The target was the bacterial citrate lyase acyl carrier protein.

Target sequence: MELKVAAVAGTTDKNDIFISIEPSSQGIEISLKSKVMEQFGDNIRETIENTLKDMGISSAKIEAEDNGAVEVVIMSRVQTAVMRSAQSTKYIWK

Starting nanobody, numbered sequentially rather than by an antibody scheme: QVQLVESGGGLVQPGRSLRLSCAASGYTGDILRMAWYRQAPGKQRELVASIFRFGATIYADSVKGRFTISRDNGKNTVYLQMNSLKPEDTAVYYCNVGFDDYWGQGTQVTVSS

Here is the predicted structure of the unmutated complex.
């Protein structure tokens, strides 16, 4: 799957994560801020990275603002942002 | 000491334009998200627009198509171009560094015939 345009998903509301993604040629770069950064920051980063990998994305710039999202929400927002960035209506769930 | 200084507010007639600016100083590192909020008398503060470091934007439905947020990352400065102003846009506009919850003192925008 190829990213084509910048896209976003989610909100900055409590218990949500806001994801911004754009195409890149420089591998995966994640800028993360989280309300639970000290305790769960590495887990959130890993969830974002693994979701991108599962969707076949090897290069992207990601900005994420987490206000306490659970893992399934993080996965869902990343997936939505990727599909919007790739301008794809087809999603292959793994 | 993080400081946010807004400027560019004023009194204008409906249908006119204003451009707001806000410079952030004293922030260590890159600012992930900058935003404009507004608060009319007797109402809760509401998001007007946000912009992320890479350029992604969010707009409130009530301003979409009329307002444009932009930023200069080299100056840690955010801008709000407000076109086709309406009386309902009358409010104090606040600059915000979103996640870190830093706020400016606000600048008054009044749209009145």
């Amino acid at each position: 799957m190829e990213l084509k345009v910048a896209a976003v998903a989610g909100t900055t509301d409590k218990n949500d994560i806001f994801i911004s993604i754009e195409p890149s040629s420089q591998g995966i770069e994640i800028s993360l801020k989280s309300k639970v950064m000290e305790q769960f920051g590495d887990n959130i980063r890993e969830t974002i990275e693994n979701t991108l990998k599962d969707m076949g994305i090897s290069s992207a710039k990601i900005e994420a603002e987490d206000n306490g999202a659970v893992e399934v929400v993080i996965m869902s927002r990343v997936q939505t942002a990727v599909m919007r960035s790739a301008q794809s209506t087809k999603y292959i769930w793994k | 000491q993080v400081q946010l200084v807004e400027s560019g507010g004023g009194l204008v007639q409906p249908g006119r334009s204003l451009r707001l600016s806000c410079a952030a100083s004293g922030y260590t590192g890159d600012i992930l998200r900058m935003a404009w909020y507004r608060q009319a008398p007797g109402k809760q503060r509401e998001l007007v627009a946000s912009i992320f470091r890479f350029g992604a934007t969010i707009y409130a439905d009530s301003v979409k198509g009329r307002f444009t947020i932009s930023r200069d990352n080299g100056k840690n400065t955010v801008y709000l171009q407000m076109n086709s102003l309406k009386p309902e846009d009358t409010a104090v506009y606040y600059c915000n560094v979103g996640f870190d919850d830093y706020w400016g003192q606000g600048t008054q925008v009044t749209v009145s015939s």

All structures and binding effects described here were computed, and none was measured.

In the first round, the nanobody mutation R33M likely disfavored complex formation. R33, in CDR1, had formed a salt bridge with E65 on a target strand. Methionine is also long and flexible but carries no charge, so loss of that pairing was a plausible cause. The variant could not be placed reliably on the target, and the starting sequence remained the working design.

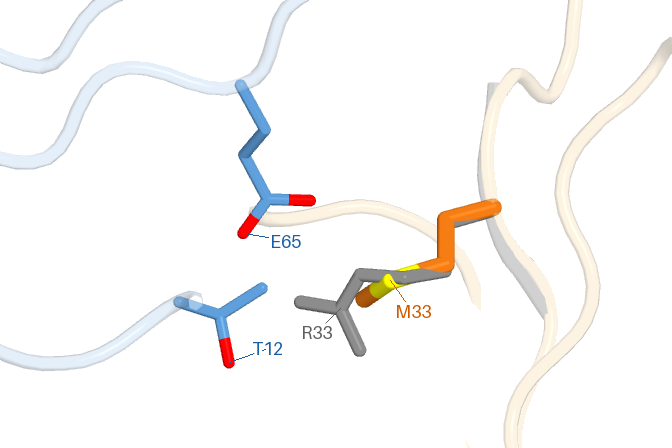
R33M overlaid on the earlier pose near target T12 and E65, with the old side chain gray, the new one orange and target residues blue. These views use one predicted model apiece and draw its polar contacts as dashes; a bond that most other predictions lack is treated as absent in the text.

F54D, in CDR2, pushed predicted binding downward. The phenylalanine had rested against target E22, K61 and E63 and made a backbone hydrogen bond to E63. Although these target residues end in charges, their hydrocarbon stems offer a nonpolar surface, which a short, acidic aspartate would probably cover poorly. No dependable binding mode emerged, and the mutation was dropped.

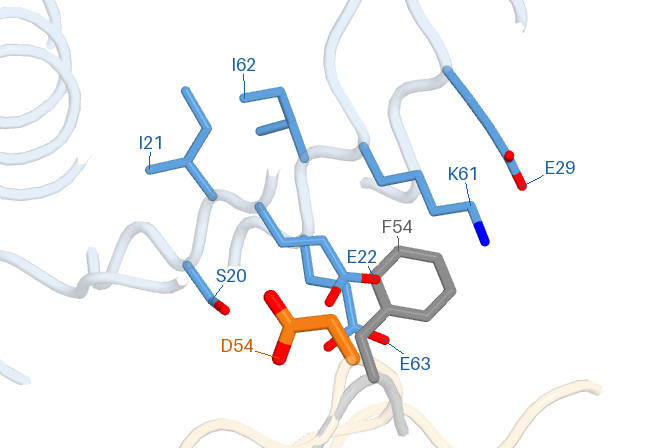
F54D overlaid on the earlier pose near target E22, K61 and E63.

Predicted affinity after F54K was also reduced, and the position of the nanobody was again uncertain. Lysine might in principle have paired with target E22 or E63, but it would also have brought a positive charge near K61. With both charges faring worse than phenylalanine, the site appeared to depend on nonpolar packing, and F54 was kept.

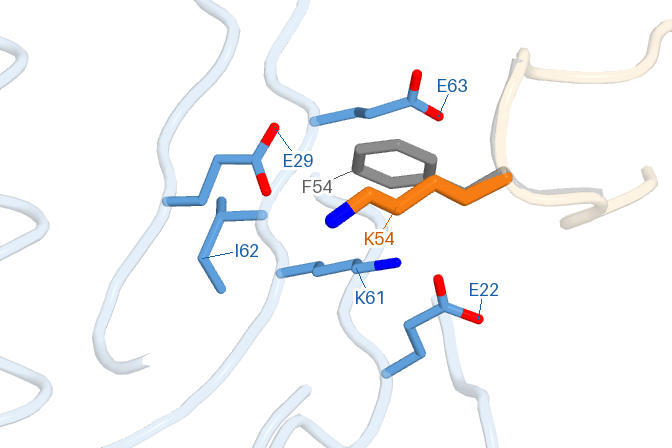
F54K overlaid on the earlier pose near target E22, K61 and E63.

The binder was next changed by Y27I in CDR1. What followed was an impairment of modelled binding. Y27 had been hydrogen-bonded to target K33, a role that the purely hydrocarbon side chain of isoleucine cannot fill. This may explain the loss, although the variant gave no trustworthy complex in which to check it. Tyrosine was retained.

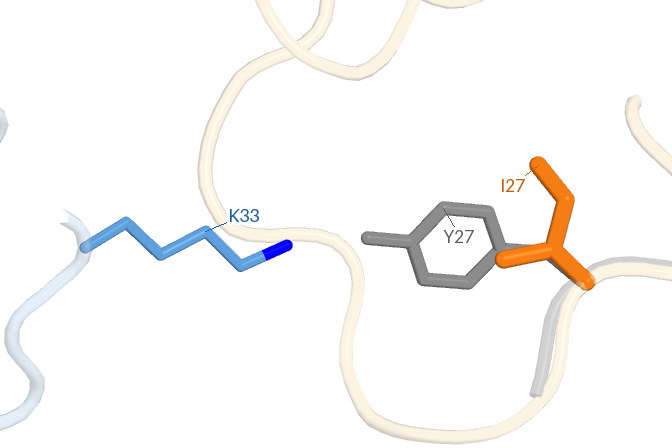
Y27I overlaid on the earlier pose near target K33.

In the fifth round, R33Y was flagged as lowering expected affinity and was set aside. Tyrosine can donate a hydrogen bond to a carboxylate, but it lacks the charge with which arginine had engaged target E65. Its own contacts could not be established, so the inference was only that a polar aromatic ring substituted poorly for the salt bridge.

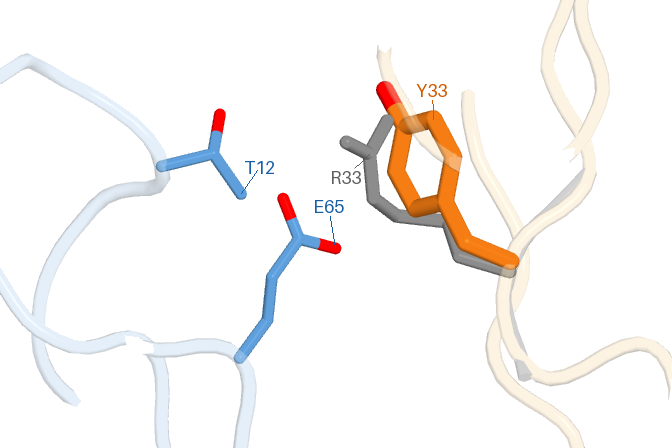
R33Y overlaid on the earlier pose near target T12 and E65.

R53V, in CDR2, likely made complex formation less favorable. R53 had made a hydrogen bond to target S31, together with a salt bridge and a backbone hydrogen bond to E63. Valine removed the polar side chain and introduced branching next to the backbone, which may have disturbed the loop. Without a credible bound structure these effects could not be separated, and arginine stayed.

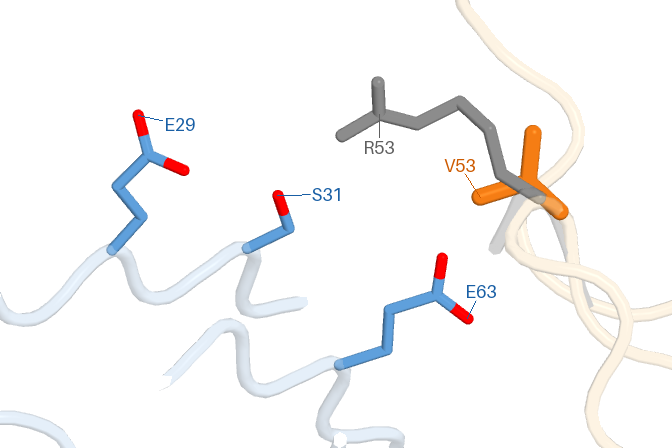
R53V beside target E29, S31 and E63.

F54N moved computed binding downward and was not adopted. Asparagine is neutral, so charge alone could not account for the losses at this position. Its placement was unresolved, but a short, polar amide would be expected to replace little of the packing that phenylalanine had provided against target E22, K61 and E63.

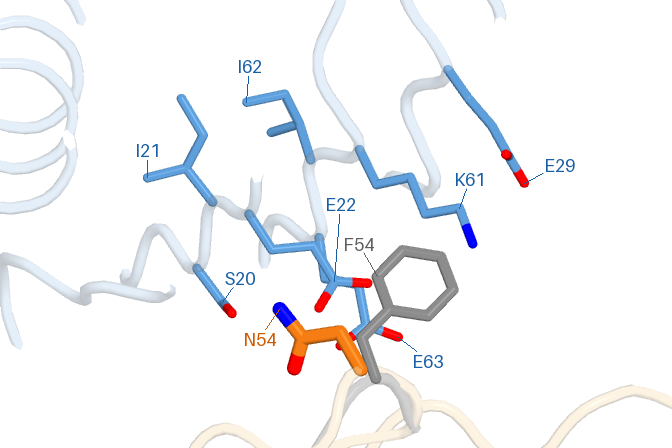
F54N overlaid on the earlier pose near target E22, K61 and E63.

After R33Q, predicted affinity for the target was reduced, and no reliable complex was obtained. Glutamine preserves some of arginine's reach and its ability to donate hydrogen bonds, but not its charge. Together with the methionine and tyrosine variants, this pointed to the value of a positive group opposite target E65. R33 remained in place.

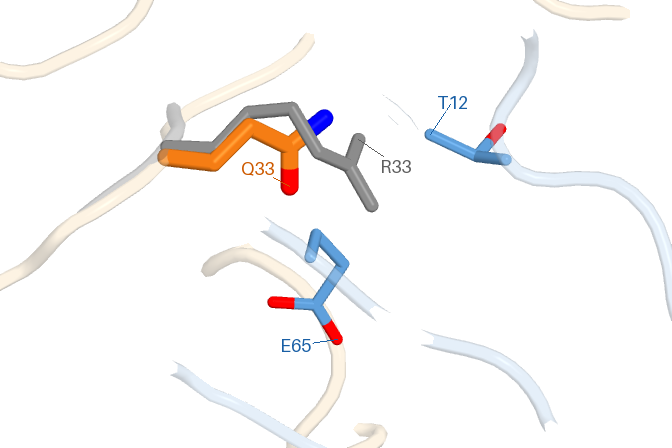
R33Q beside target T12 and E65.

The ninth round introduced D100Y in CDR3, and the predicted consequence was weaker binding. D100 had formed a salt bridge with target K33, the lysine also contacted by binder Y27. A bulky, neutral tyrosine presumably forfeited that attraction, although the model was too uncertain to show where the ring went. The mutation was discarded.

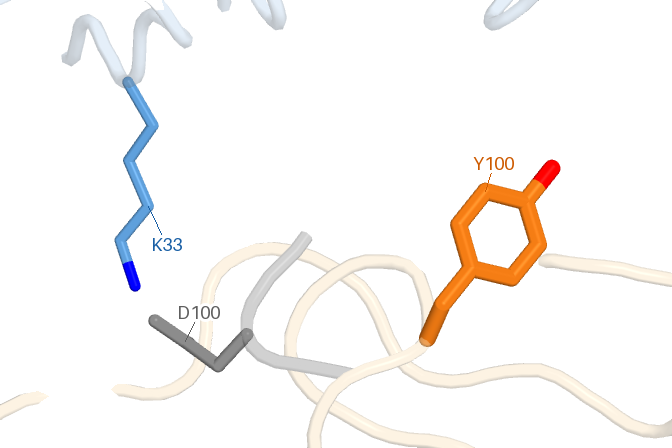
D100Y overlaid on the earlier pose near target K33.

F54S registered a fall in computed affinity and left the docking poorly defined. Serine is small and polar, and would probably leave exposed much of the surface that phenylalanine had covered on target E22, K61 and E63. The working design was unchanged.

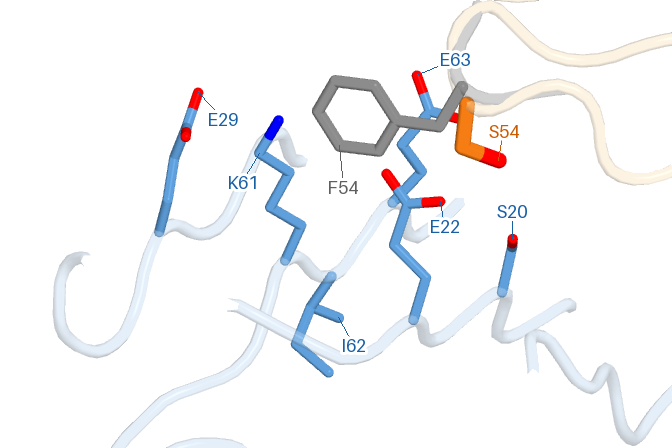
F54S overlaid on the earlier pose near target E22, K61 and E63.

F54V likely disfavored the complex as well, and it too was rejected. Valine is nonpolar, so hydrophobic character by itself appeared insufficient. No convincing arrangement was found for the variant, but its short, branched side chain may have lacked the reach to span target E22, K61 and E63 as phenylalanine had.

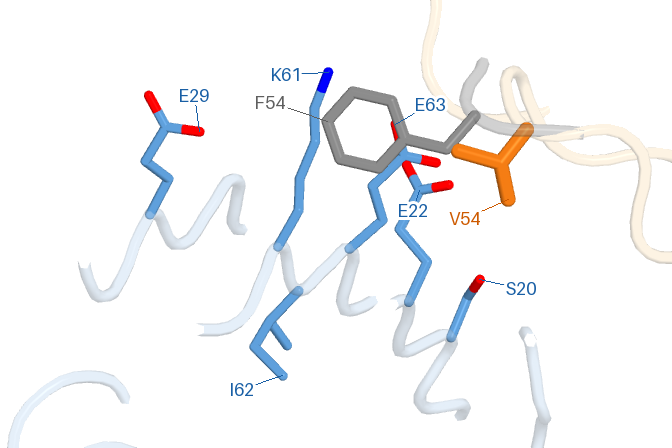
F54V beside target E22, K61 and E63.

F52L, in CDR2, shifted predicted binding downward. Binder F52 had lain against target F18, a strand residue also touched by binder I58. Leucine kept the hydrophobicity but gave up the broad, flat ring, which may have suited this aromatic neighbor better. The new contacts could not be assigned with confidence, and phenylalanine was kept.

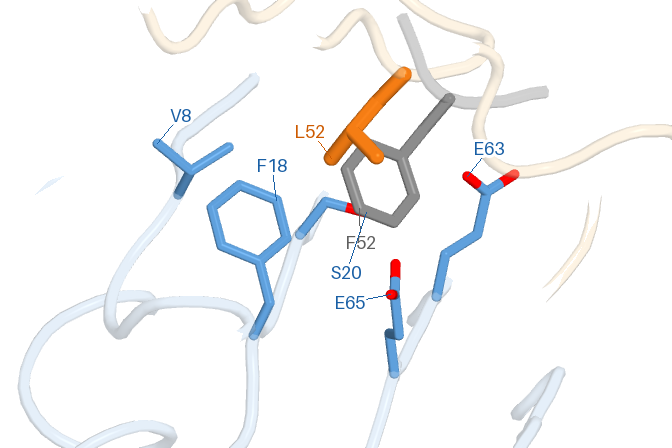
F52L beside target V8, F18 and S20.

Expected affinity after D100K was reduced. The mutation replaced the acidic partner of target K33 with another lysine, plausibly turning an attraction into a repulsion. The variant had no well-supported binding mode and was not carried forward.

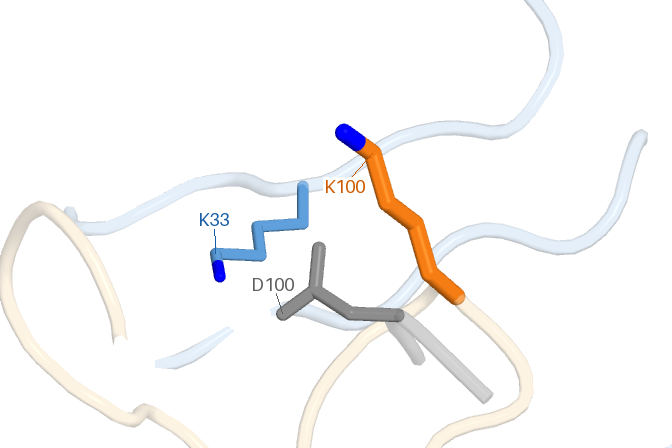
D100K overlaid on the earlier pose near target K33.

The binder was then changed by L32M in CDR1, and an enhancement of predicted binding followed. Leucine had packed against target K33 and E63. Methionine preserved those contacts and also reached target S31 and A64. Its longer, unbranched side chain probably lay more fully across the two strands bearing these residues, without adding charge to an already highly charged patch. L32M entered the working design.

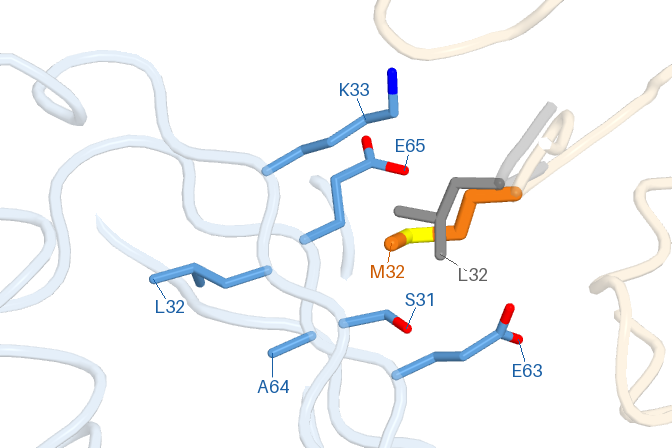
L32M beside target S31, K33, E63 and A64.

On this background, F52K was marked by a large drop in predicted affinity and was rejected. The ring that had packed against target F18 gave way to a flexible chain with a charged tip, which is costly to bury beside a nonpolar residue. The complex could not be modelled with confidence, but the result agreed with F52L in suggesting a preference for an aromatic ring.

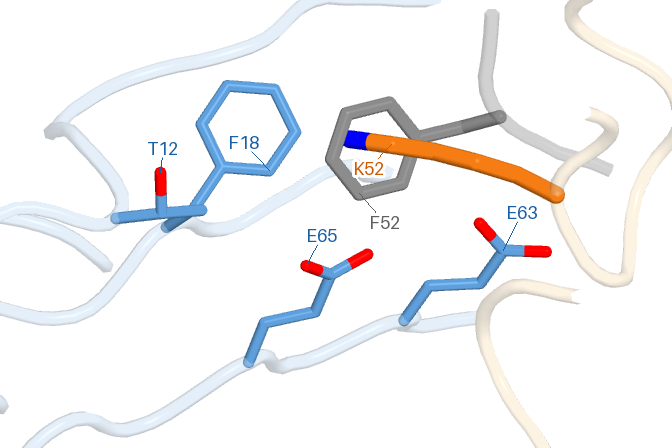
F52K beside target T12, F18, E63 and E65.

D100K, tried again in the presence of M32, was predicted to disfavor complex formation strongly. As before, the bound geometry was uncertain, and the simplest explanation was the exchange of a salt bridge to target K33 for a pair of like charges. The added packing from binder M32 did not appear to compensate, and D100 was retained.

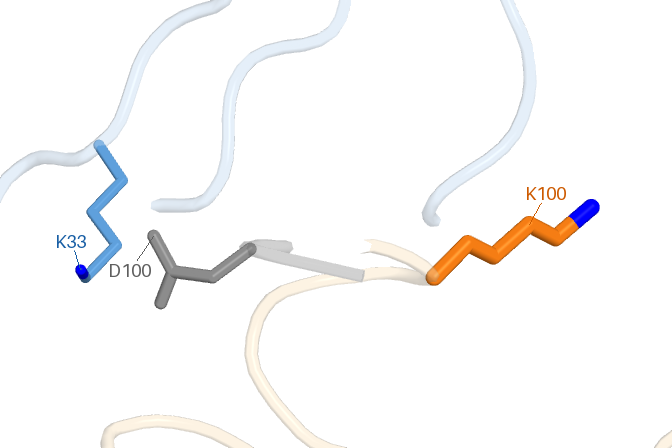
D100K overlaid on the pose of the M32 design near target K33.

R53H pushed predicted binding upward. Histidine kept the backbone hydrogen bond to target E63 but lost arginine's salt bridge and packing with that residue, as well as the hydrogen bond to target S31. Elsewhere, binder M32 gained packing against target E65, and binder R33 against target F18 and E65. The local contacts did not explain the improvement, which may have come from a small resettling of the interface. The salt bridge at position 53 was evidently dispensable, so the earlier loss with valine more likely reflected its shape or lack of polarity. R53H joined L32M in the working design.

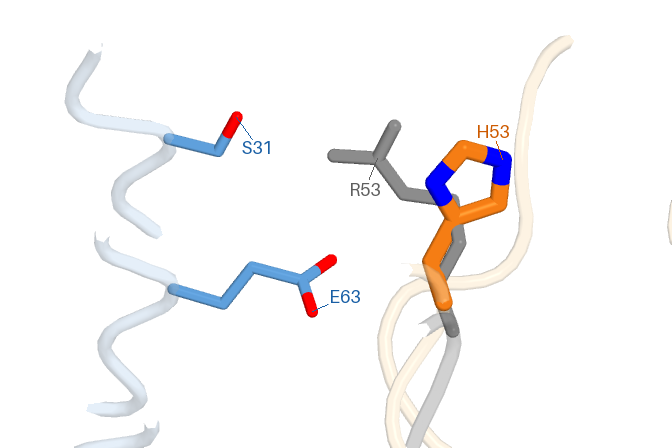
R53H beside target S31 and E63.

Predicted affinity after F54M was greatly improved. In the working design, F54 had packed against target K61 and E63. Methionine maintained these contacts and the backbone hydrogen bond to E63, and extended to target I21 and E22. A long, flexible, nonpolar chain probably followed this surface more closely than a rigid ring, while offering the reach that valine lacked and avoiding the polarity of the other replacements. Those had been tested before L32M and R53H, however, so the comparison was indirect. Elsewhere, binder R33 gained packing against target T12 and lost it against F18 and E65, while keeping its salt bridge, and binder F52 lost contact with target V8. F54M was adopted.

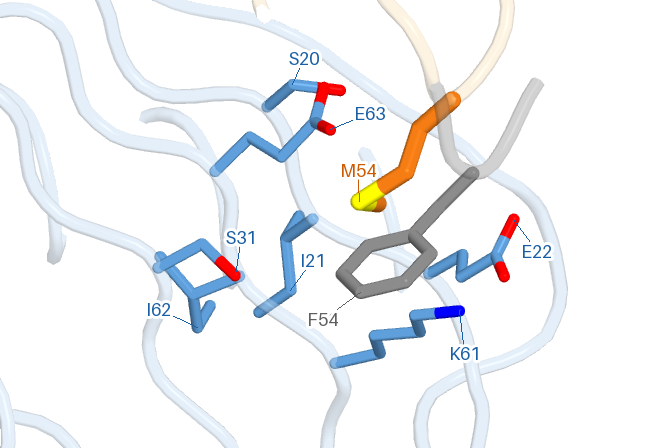
F54M beside target I21, E22, K61 and E63.

The best design overall thus carried L32M, R53H and F54M. It was predicted to bind far better than the starting nanobody, and its interface was modelled with confidence.

Final sequence: QVQLVESGGGLVQPGRSLRLSCAASGYTGDIMRMAWYRQAPGKQRELVASIFHMGATIYADSVKGRFTISRDNGKNTVYLQMNSLKPEDTAVYYCNVGFDDYWGQGTQVTVSS

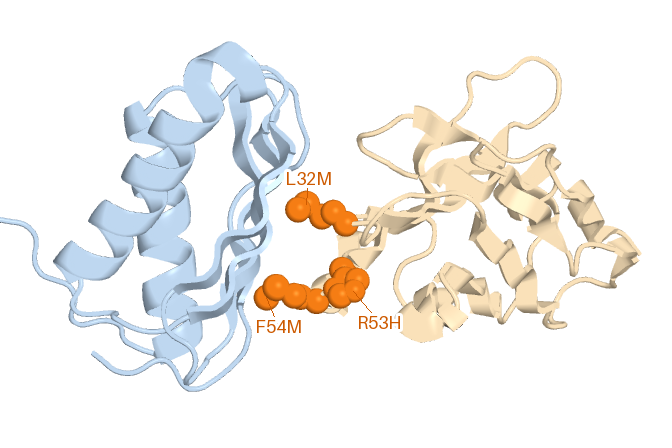
The final complex, with the target pale blue, the binder pale orange and the side chains changed by L32M, R53H and F54M as orange spheres.

Taken together, the predictions favored a binder that laid long nonpolar side chains across the target's strands while pairing with selected charges. Methionine was the best residue tested at binder position 32, covering target S31 to K33 and E63 to E65, and at position 54, covering target I21, E22, K61 and E63. Arginine was preferred at binder position 33, opposite target E65, as were aspartate at 100 and tyrosine at 27, both engaging target K33. Target F18 was best served by phenylalanine at binder position 52, with binder A56 and I58 alongside. Binder F99 lay against target K33, S34, K35 and E65, but was never varied. Histidine was favored at binder position 53, although it was not among the contacting residues of the final model.

The predictions argued against neutralizing binder R33, neutralizing or reversing the charge of D100, removing the rings of Y27 or F52, placing valine at 53, and putting a short, polar or charged residue at 54. That position offered the most general lesson: a target patch lined with glutamate and lysine was predicted to prefer a nonpolar partner, provided that the side chain was long enough to lie across it.